The target is a HIT-like protein from Bacillota, a member of the histidine triad family. Its site combines a short strand, the loops on either side and parts of neighbouring helices, and the binder is an antibody Fv.

Target sequence: MDDCIFCKIANKEIPSTKIYEDEYVYAFLDLNPQAKHHALIIPKQHSLSDINDIDEDNCEIIGRMFYAAKKVSDILGISKSGVRIINNTGKDAHQTVRHIHIHVLGGQDMAERLI

Starting Fv: VH: EVQLVESGGGLVQPGGSLRLSCAASGFTFRDYHMNWVRQAPGKGLEWVGEIGTKILSYTTHYAESVKGRFTISRDDSKNSLYLQMNSLKTEDTAVYYCARDDLPDIDDDDDDYRANPWGQGTTVTVSS VL: DIVMTQTPLSLSVTPGQPASISCKSSQSDLEPYARFFLNWVLQKPGQSPQRLIYEASKRDSGVPDRFSGSGSGTDFTLKISRVEAEDVGVYYCMQDQQFLTFGQGTKLEIK

This is the structural model for those sequences.
């Protein structure tokens, strides 16, 4: 937690461009966008590092993150044209921040092939 | 209905201390960041600081003008926000408001409390 | 740090006449989404602040339609189409994207 960049962003210790916030989640722009519109959605609490930490008792936050993705898609103006949502877990997916997050991408044609 | 009621203001000499309180009701206090905002006589609104929720470990942030002298705390079990003011200066003379940090409302959601998210204010006078 | 600059700082208006208040943000790198966090607040004499406009252009419940907000990027405007006596007070623009930041205020008086 003390060196987690996403915790620092949610705590306003590091500046970010906020797109959406509620009592559970924080959404902000990715500074190195991979699509015309690229946002990140994180839970404010650093309790899950990746999807392997999800269980029956803690999975509600995942629903909160996807509800936020709906809000973010509307704010970005991509809800009708198309949205790709990605979670990266582990080495093969190149996860570098061990604070669970989803990417929200859109605003352009994205390759049909996922890799 | 959202209500925020400040108390603890008064007259104090320079170098003195005061502790302000803000009692909250009508909303789930523990879920919201809370702010202190002040207004010197005849002047505009000035942000003093904020405190986050338990999920964010109650992290605090302060305006540069009060950093090191003021401490914000909260007690979620009592729905209360506090401002401890030390080493007071005449420039700290103001009405102090507590304010709830409102979140953006993108949809026409009816869970909004459109009552004023500001308290009534408590007056602090720092004077010899 | 974000600086919000209001003009004018004082307005004296005949009842029934329009009024316009400008607010400019110093922070261009937040500009694509700044309108979602831009508010207008009225403080009537002897009262606490009250929000009038949120998301730059949306009126709070109970706010008359003679109040309108507009703008995007770094430039925002509050207009009152016909000023009434009860509109007297100080108007602040405020943004809350990171920390609360207020304009200097615009005092509206009836002449």
């Amino acid at each position: 937690m003390d060196d987690c960049i996403f915790c620092k962003i949610a705590n306003k210790e590091i500046p970010s461009t906020k797109i959406y916030e509620d009592e559970y989640v924080y959404a902000f722009l990715d500074l190195n966008p991979q699509a015309k519109h690229h946002a990140l959605i994180i839970p404010k609490q650093h309790s899950l590092s990746d999807i392997n930490d999800i269980d029956e008792d803690n999975c509600e936050i995942i629903g909160r993150m996807f509800y936020a993705a709906k809000k973010v898609s509307d704010i970005l103006g991509i809800s009708k044209s198309g949205v790709r949502i990605i979670n990266n877990t582990g080495k093969d997916a190149h996860q570098t921040v061990r604070h669970i997050h989803i990417h929200v991408l859109g605003g352009q044609d994205m390759a049909e092939r996922l890799i | 209905e959202v209500q925020l009621v400040e108390s603890g203001g008064g007259l104090v000499q320079p170098g003195g201390s005061l502790r302000l309180s803000c009692a909250a009701s009508g909303f789930t206090f523990r879920d919201y960041h809370m702010n202190w905002v002040r207004q010197a006589p005849g002047k505009g609104l000035e942000w003093v600081g904020e405190i986050g929720t338990k999920i964010l470990s109650y992290t605090t942030h302060y305006a540069e003008s009060v950093k090191g002298r003021f401490t914000i705390s909260r007690d979620d079990s009592k729905n209360s926000l506090y401002l401890q003011m030390n080493s007071l200066k005449t420039e700290d003379t103001a009405v102090y408001y507590c304010a709830r940090d409102d979140l953006p409302d993108i949809d026409d959601d009816d869970d909004d409390y459109r009552a004023n998210p500001w308290g009534q204010g408590t007056t602090v006078t720092v004077s010899s | 740090d974000i600086v919000m600059t209001q003009t004018p700082l004082s307005l004296s208006v005949t009842p029934g006449q329009p009024a316009s208040i400008s607010c400019k943000s110093s922070q261009s790198d937040l500009e694509p989404y700044a309108r979602f966090f831009l508010n207008w607040v009225l403080q009537k004499p002897g009262q606490s602040p009250q929000r009038l406009i949120y998301e730059a252009s949306k009126r709070d419940s109970g706010v008359p339609d003679r109040f309108s907000g507009s703008g995007s990027g770094t430039d925002f405007t509050l207009k009152i189409s016909r000023v009434e006596a009860e509109d007297v007070g100080v108007y602040y623009c405020m943004q809350d994207q990171q920390f609360l930041t207020f304009g200097q205020g615009t005092k509206l008086e009836i002449k």

At the centre of the site, K18 and I19 lead into an acidic run of E21, D22 and E23. N11, K12 and K44 form a polar, basic region, while I75 and L76 offer hydrophobic surface. Antibody residues always carry VH or VL and are numbered sequentially along each chain; unprefixed residues belong to the target. All structures and binding effects described here are computed, and none is measured. Each mutant is compared with the parent sequence, meaning the best design up to that point.

The first mutant is VL D29→L, at a CDR-L1 aspartate that only grazes T17. It ranks far worse than the starting Fv, and the complex cannot be modelled with confidence. So marginal a contact does not explain the loss, although the aspartate may help to hold its loop in shape.

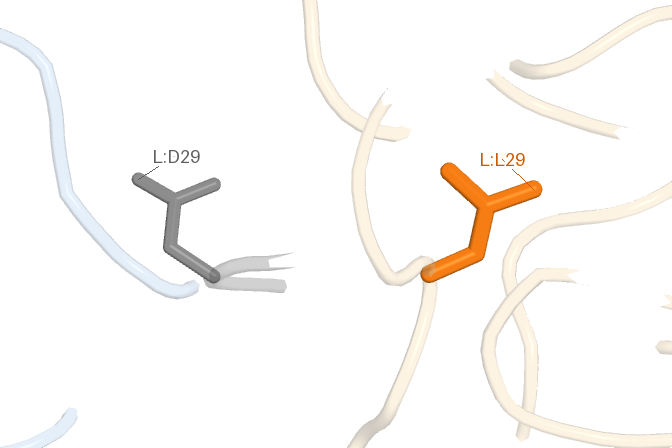
VL D29→L is laid onto the parent's pose, with the old side chain in gray and the new in orange; target residues, blue in close-ups, are too distant to be drawn here. In every panel, a dashed line is a polar contact in that particular model; the text goes by what most predictions agree on, which may be fewer bonds.

VH L56→S + VH L103→T replaces a CDR-H2 leucine lying against A10, N11 and K44 and a CDR-H3 leucine resting on E21 and D22. Predicted affinity is lower. VH S56 trades the packing for a hydrogen bond from its backbone to N11, VH T103 touches only D22, and VH T59 loses its hydrogen bond to N11. Reduced packing is a plausible cause, but this pair alone cannot show which mutation is responsible.

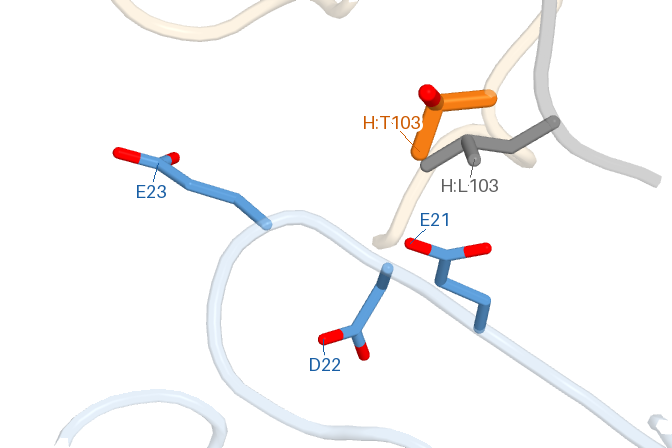
VH L103→T is shown beside target E21, D22 and E23.

In CDR-H1, VH D31→R changes an aspartate that sits against the similarly charged E23. The mutation is predicted to boost binding and enters the parent sequence. The arginine stays in contact with E23 and forms a salt bridge with it, while VH I55 gains contact with Y24. Turning repulsion into attraction beside the acidic run probably accounts for the gain.

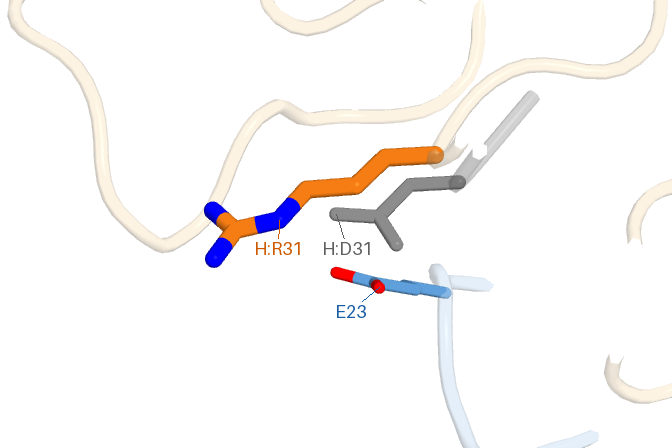
VH D31→R is shown with target E23.

VH I106→P + VL Y33→I alters both chains. VH I106 touches Y24, and VL Y33 lies among I19, L29, I75 and L76 while hydrogen bonding to H37. This mutant ranks better, and both mutations are carried forward. VH P106 meets D22 as well as Y24, and VH P104 now rests on Y20, whereas VL I33 retains only I19. Proline may steady CDR-H3 in a shape that fits the target, but the contributions of the two mutations cannot be separated.

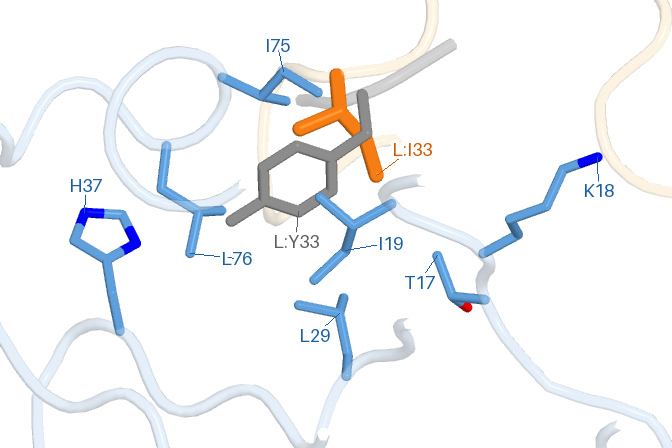
VL Y33→I is shown among target residues including I19, L29, H37, I75 and L76.

VH G52→L places a side chain at a CDR-H2 position with no persistent target contact. The predicted effect is positive, and the mutant becomes the parent sequence. The leucine settles against N11, although the hydrogen bond from VH T59 to N11 disappears. It probably fills space that glycine left empty, since even a polar residue offers surface for close packing.

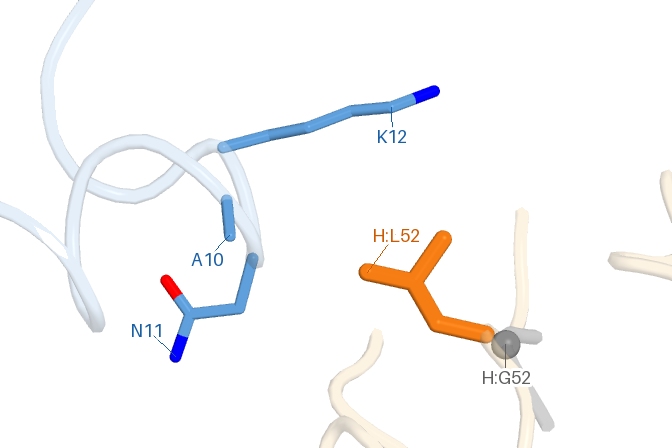
VH G52→L is shown next to target A10, N11 and K12.

In CDR-L3, VL Q98→M replaces a glutamine that hydrogen bonds to Y26 and, through its backbone, to K12. Predicted affinity is essentially unchanged, so the parent sequence stands. Methionine keeps the backbone bond and lies along K12 and K18, and VL L30 gains contact with T17 as VL Q97 loses it. Packing against the aliphatic stems of the lysines may compensate for the missing bond to Y26.

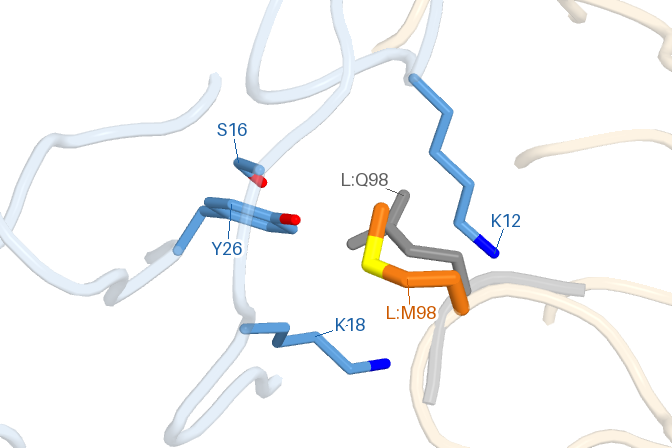
VL Q98→M is shown with target K12, S16, K18 and Y26.

VL Q98→P exchanges the same glutamine, with its bonds to K12 and Y26, for proline. This mutant is predicted to bind more weakly and is set aside. The backbone bond to K12 survives, but nothing replaces the bond to Y26, and the adjacent VL Q97 loses both its contact with T17 and its backbone hydrogen bond to K18. The constrained ring probably disturbs the way CDR-L3 lines up with the target.

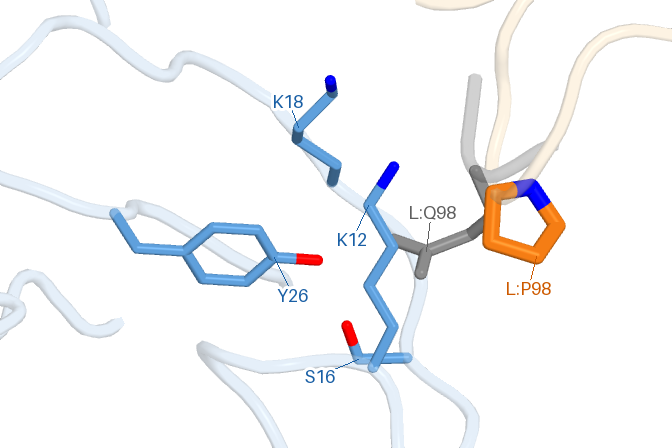
VL Q98→P is shown near target K12, S16, K18 and Y26.

VH R30→S substitutes a CDR-H1 arginine that forms a salt bridge with E23. The mutant ranks about level with the parent sequence and is not adopted. Serine makes no lasting contact with the target. The bridge appears dispensable, perhaps because the neighbouring VH R31 already pairs with the same glutamate.

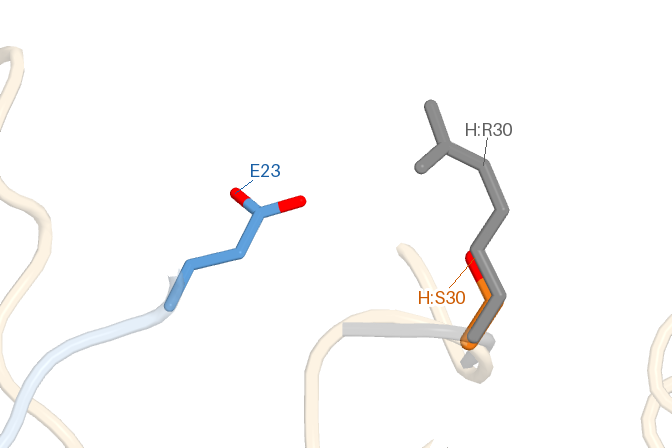
VH R30→S is shown beside target E23.

In VH L56→N + VH P104→L, the original leucine contacts A10, N11 and K44, and the proline contacts Y20. The predicted effect is neutral, and neither mutation is kept. VH N56 hydrogen bonds to N11, K44 and the backbone of A10 while still lying against K44; VH L52 also reaches K12, and VH I55 reaches E23 and Y24. Meanwhile, VH L104 only skims I19, Y20 and E21, VH L103 leaves E21, and VH P106 leaves D22 and Y24. Gains in CDR-H2 may therefore offset losses in CDR-H3.

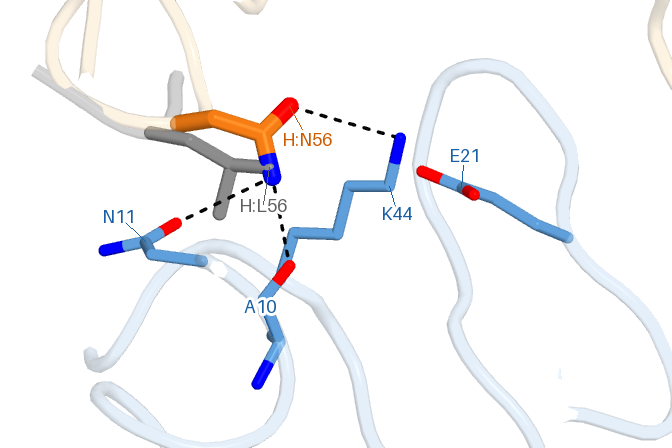
VH L56→N is shown with target A10, N11, E21 and K44.

VH L56→K puts lysine in place of the leucine that covers A10, N11 and K44. Predicted affinity is far lower, and the leucine stays. The lysine touches the same residues and adds hydrogen bonds to the backbones of C7 and K44, but VL Q97 loses its packing against T17 and K18. The local contacts do not explain so large a drop. One possibility is the cost of partly burying a positive charge beside K44.

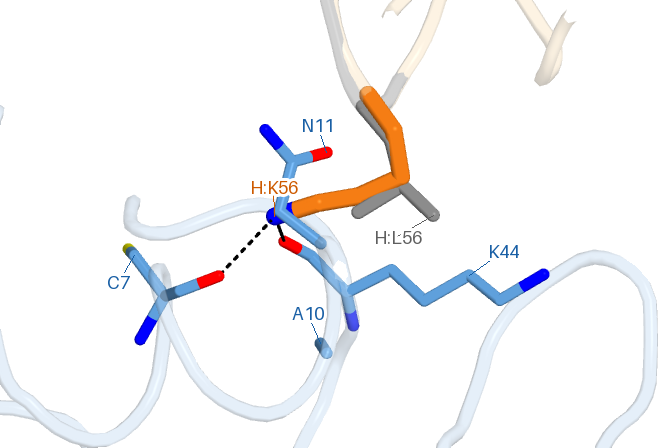
VH L56→K is shown among target C7, A10, N11 and K44.

VH L103→T is next made alone, at a leucine that now touches only E21. The ranking hardly moves, and the parent sequence is retained. Threonine contacts E21 and D22, while VH P104 loses Y20. This tolerance suggests that VH L56→S caused the decline of the earlier pair, although the parent sequence has changed in between.

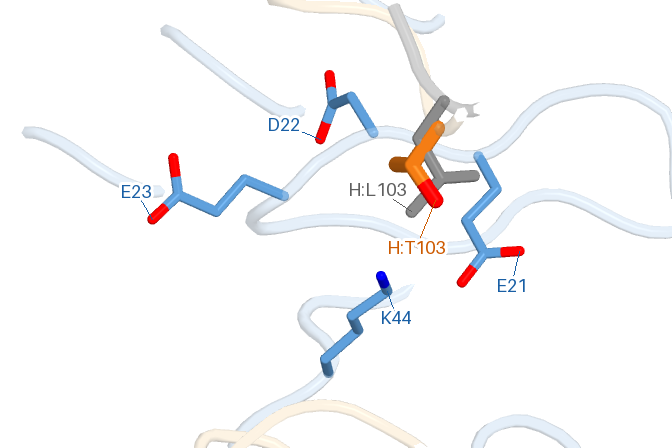
VH L103→T is shown with target E21, D22, E23 and K44.

VH L103→D + VL Q98→Y replaces both the leucine on E21 and the glutamine bonded to K12 and Y26. The combination is predicted to diminish binding and is not carried forward. VL Y98 lies against K12 and P15 and hydrogen bonds to the backbones of K12 and I14. VH D103 scarcely reaches E21, however, VH P106 loses D22 and Y24, and VH D107 loses its salt bridge with R64. Repulsion from the acidic run may displace CDR-H3, though a cost from the tyrosine cannot be excluded.

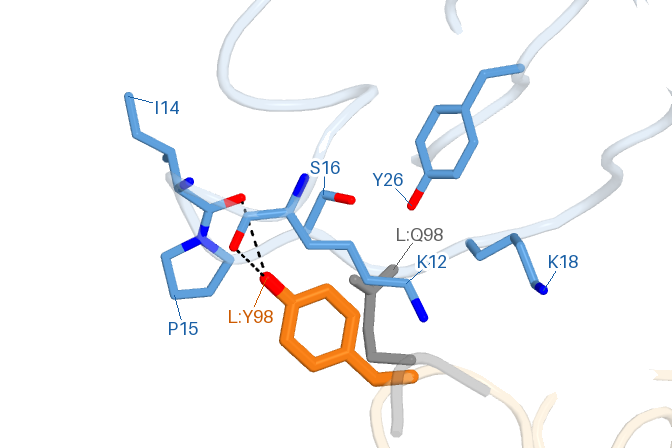
VL Q98→Y is shown among target K12, I14, P15, S16, K18 and Y26.

VH D107→Q changes the CDR-H3 aspartate that pairs with R64. Predicted binding is about the same, leaving the parent sequence in place. Glutamine finds no stable partner on the target. The salt bridge seems to contribute little overall, as is common when charged groups can interact with water instead.

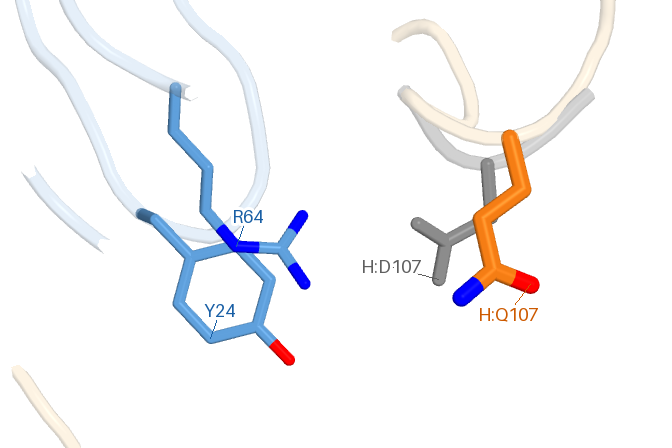
VH D107→Q is shown near target Y24 and R64.

VH L56→I + VL I33→L swaps each residue for its isomer. In the parent sequence, VH L56 contacts A10, N11 and K44, and VL I33 contacts I19 and I75. The mutant ranks worse and is dropped. VH I56 no longer reaches A10, VL L33 keeps I19 but exchanges I75 for target L29, and VL Q97 loses its packing against T17 and K18. Because hydrophobicity barely changes, side-chain shape probably matters at one or both positions.

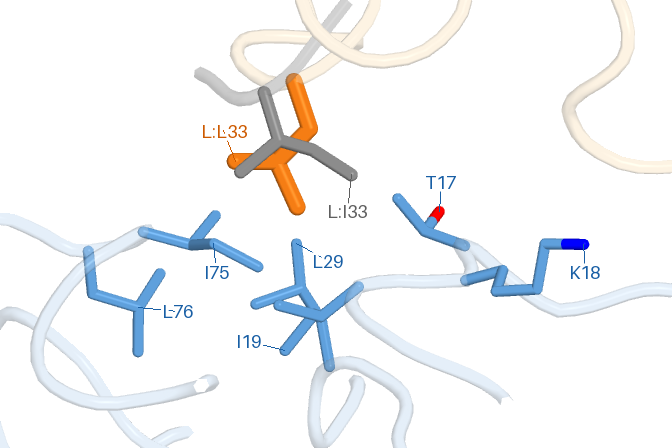
VL I33→L is shown with target residues including I19, L29, I75 and L76.

VL P32→I replaces a CDR-L1 proline that has no consistent contact with the target. Predicted affinity is similar, and the proline is retained. The isoleucine reaches H37 and L76, while VL Q97 loses T17. The added packing may be too peripheral to matter, or may be cancelled by that loss.

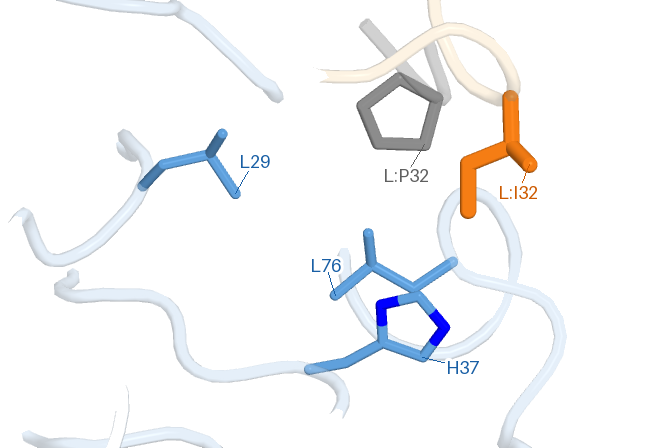
VL P32→I is shown beside target L29, H37 and L76.

The best design in the series is thus VH D31→R + VH G52→L + VH I106→P + VL Y33→I. It ranks far better than the starting Fv, and its interface is predicted with confidence.

Final Fv: VH: EVQLVESGGGLVQPGGSLRLSCAASGFTFRRYHMNWVRQAPGKGLEWVGEILTKILSYTTHYAESVKGRFTISRDDSKNSLYLQMNSLKTEDTAVYYCARDDLPDPDDDDDDYRANPWGQGTTVTVSS VL: DIVMTQTPLSLSVTPGQPASISCKSSQSDLEPIARFFLNWVLQKPGQSPQRLIYEASKRDSGVPDRFSGSGSGTDFTLKISRVEAEDVGVYYCMQDQQFLTFGQGTKLEIK

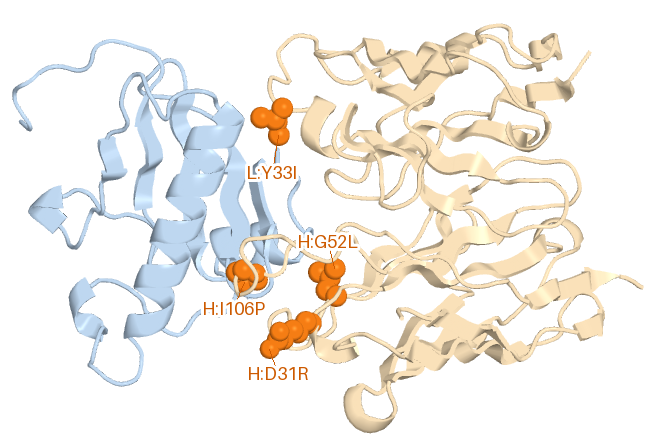
The whole final complex is shown with the target in pale blue, the Fv in pale orange and the side chains that differ from the start as orange spheres.

Taken together, the predictions favor a binder that complements each part of this mixed surface. At the acidic run, they prefer arginine to aspartate at VH 31, opposite E23. Around N11, they favor leucine at VH 52 and a well-fitting, uncharged residue at VH 56, where leucine is unsurpassed and asparagine is tolerated in one pairing. K12 is held by a salt bridge from VH E50 and by packing from VH H61 and VL F99, though these positions are not varied. VH P106, on D22, Y24 and Y67, and VL I33, on I19 and I75, are favored as a pair, with VL F36 and VL F37 covering the same hydrophobic patch as the isoleucine. At VL 98, glutamine or methionine preserves the backbone bonds of CDR-L3 to K12 and K18.

The salt bridges from VH R30 and VH D107 can each be given up at little predicted cost, and threonine can stand in at VH 103. The predictions argue most strongly against leucine at VL 29 and lysine at VH 56, and also against proline at VL 98. On the less certain evidence of paired mutations, they disfavor serine or isoleucine at VH 56 and a negative charge at VH 103 facing the acidic run.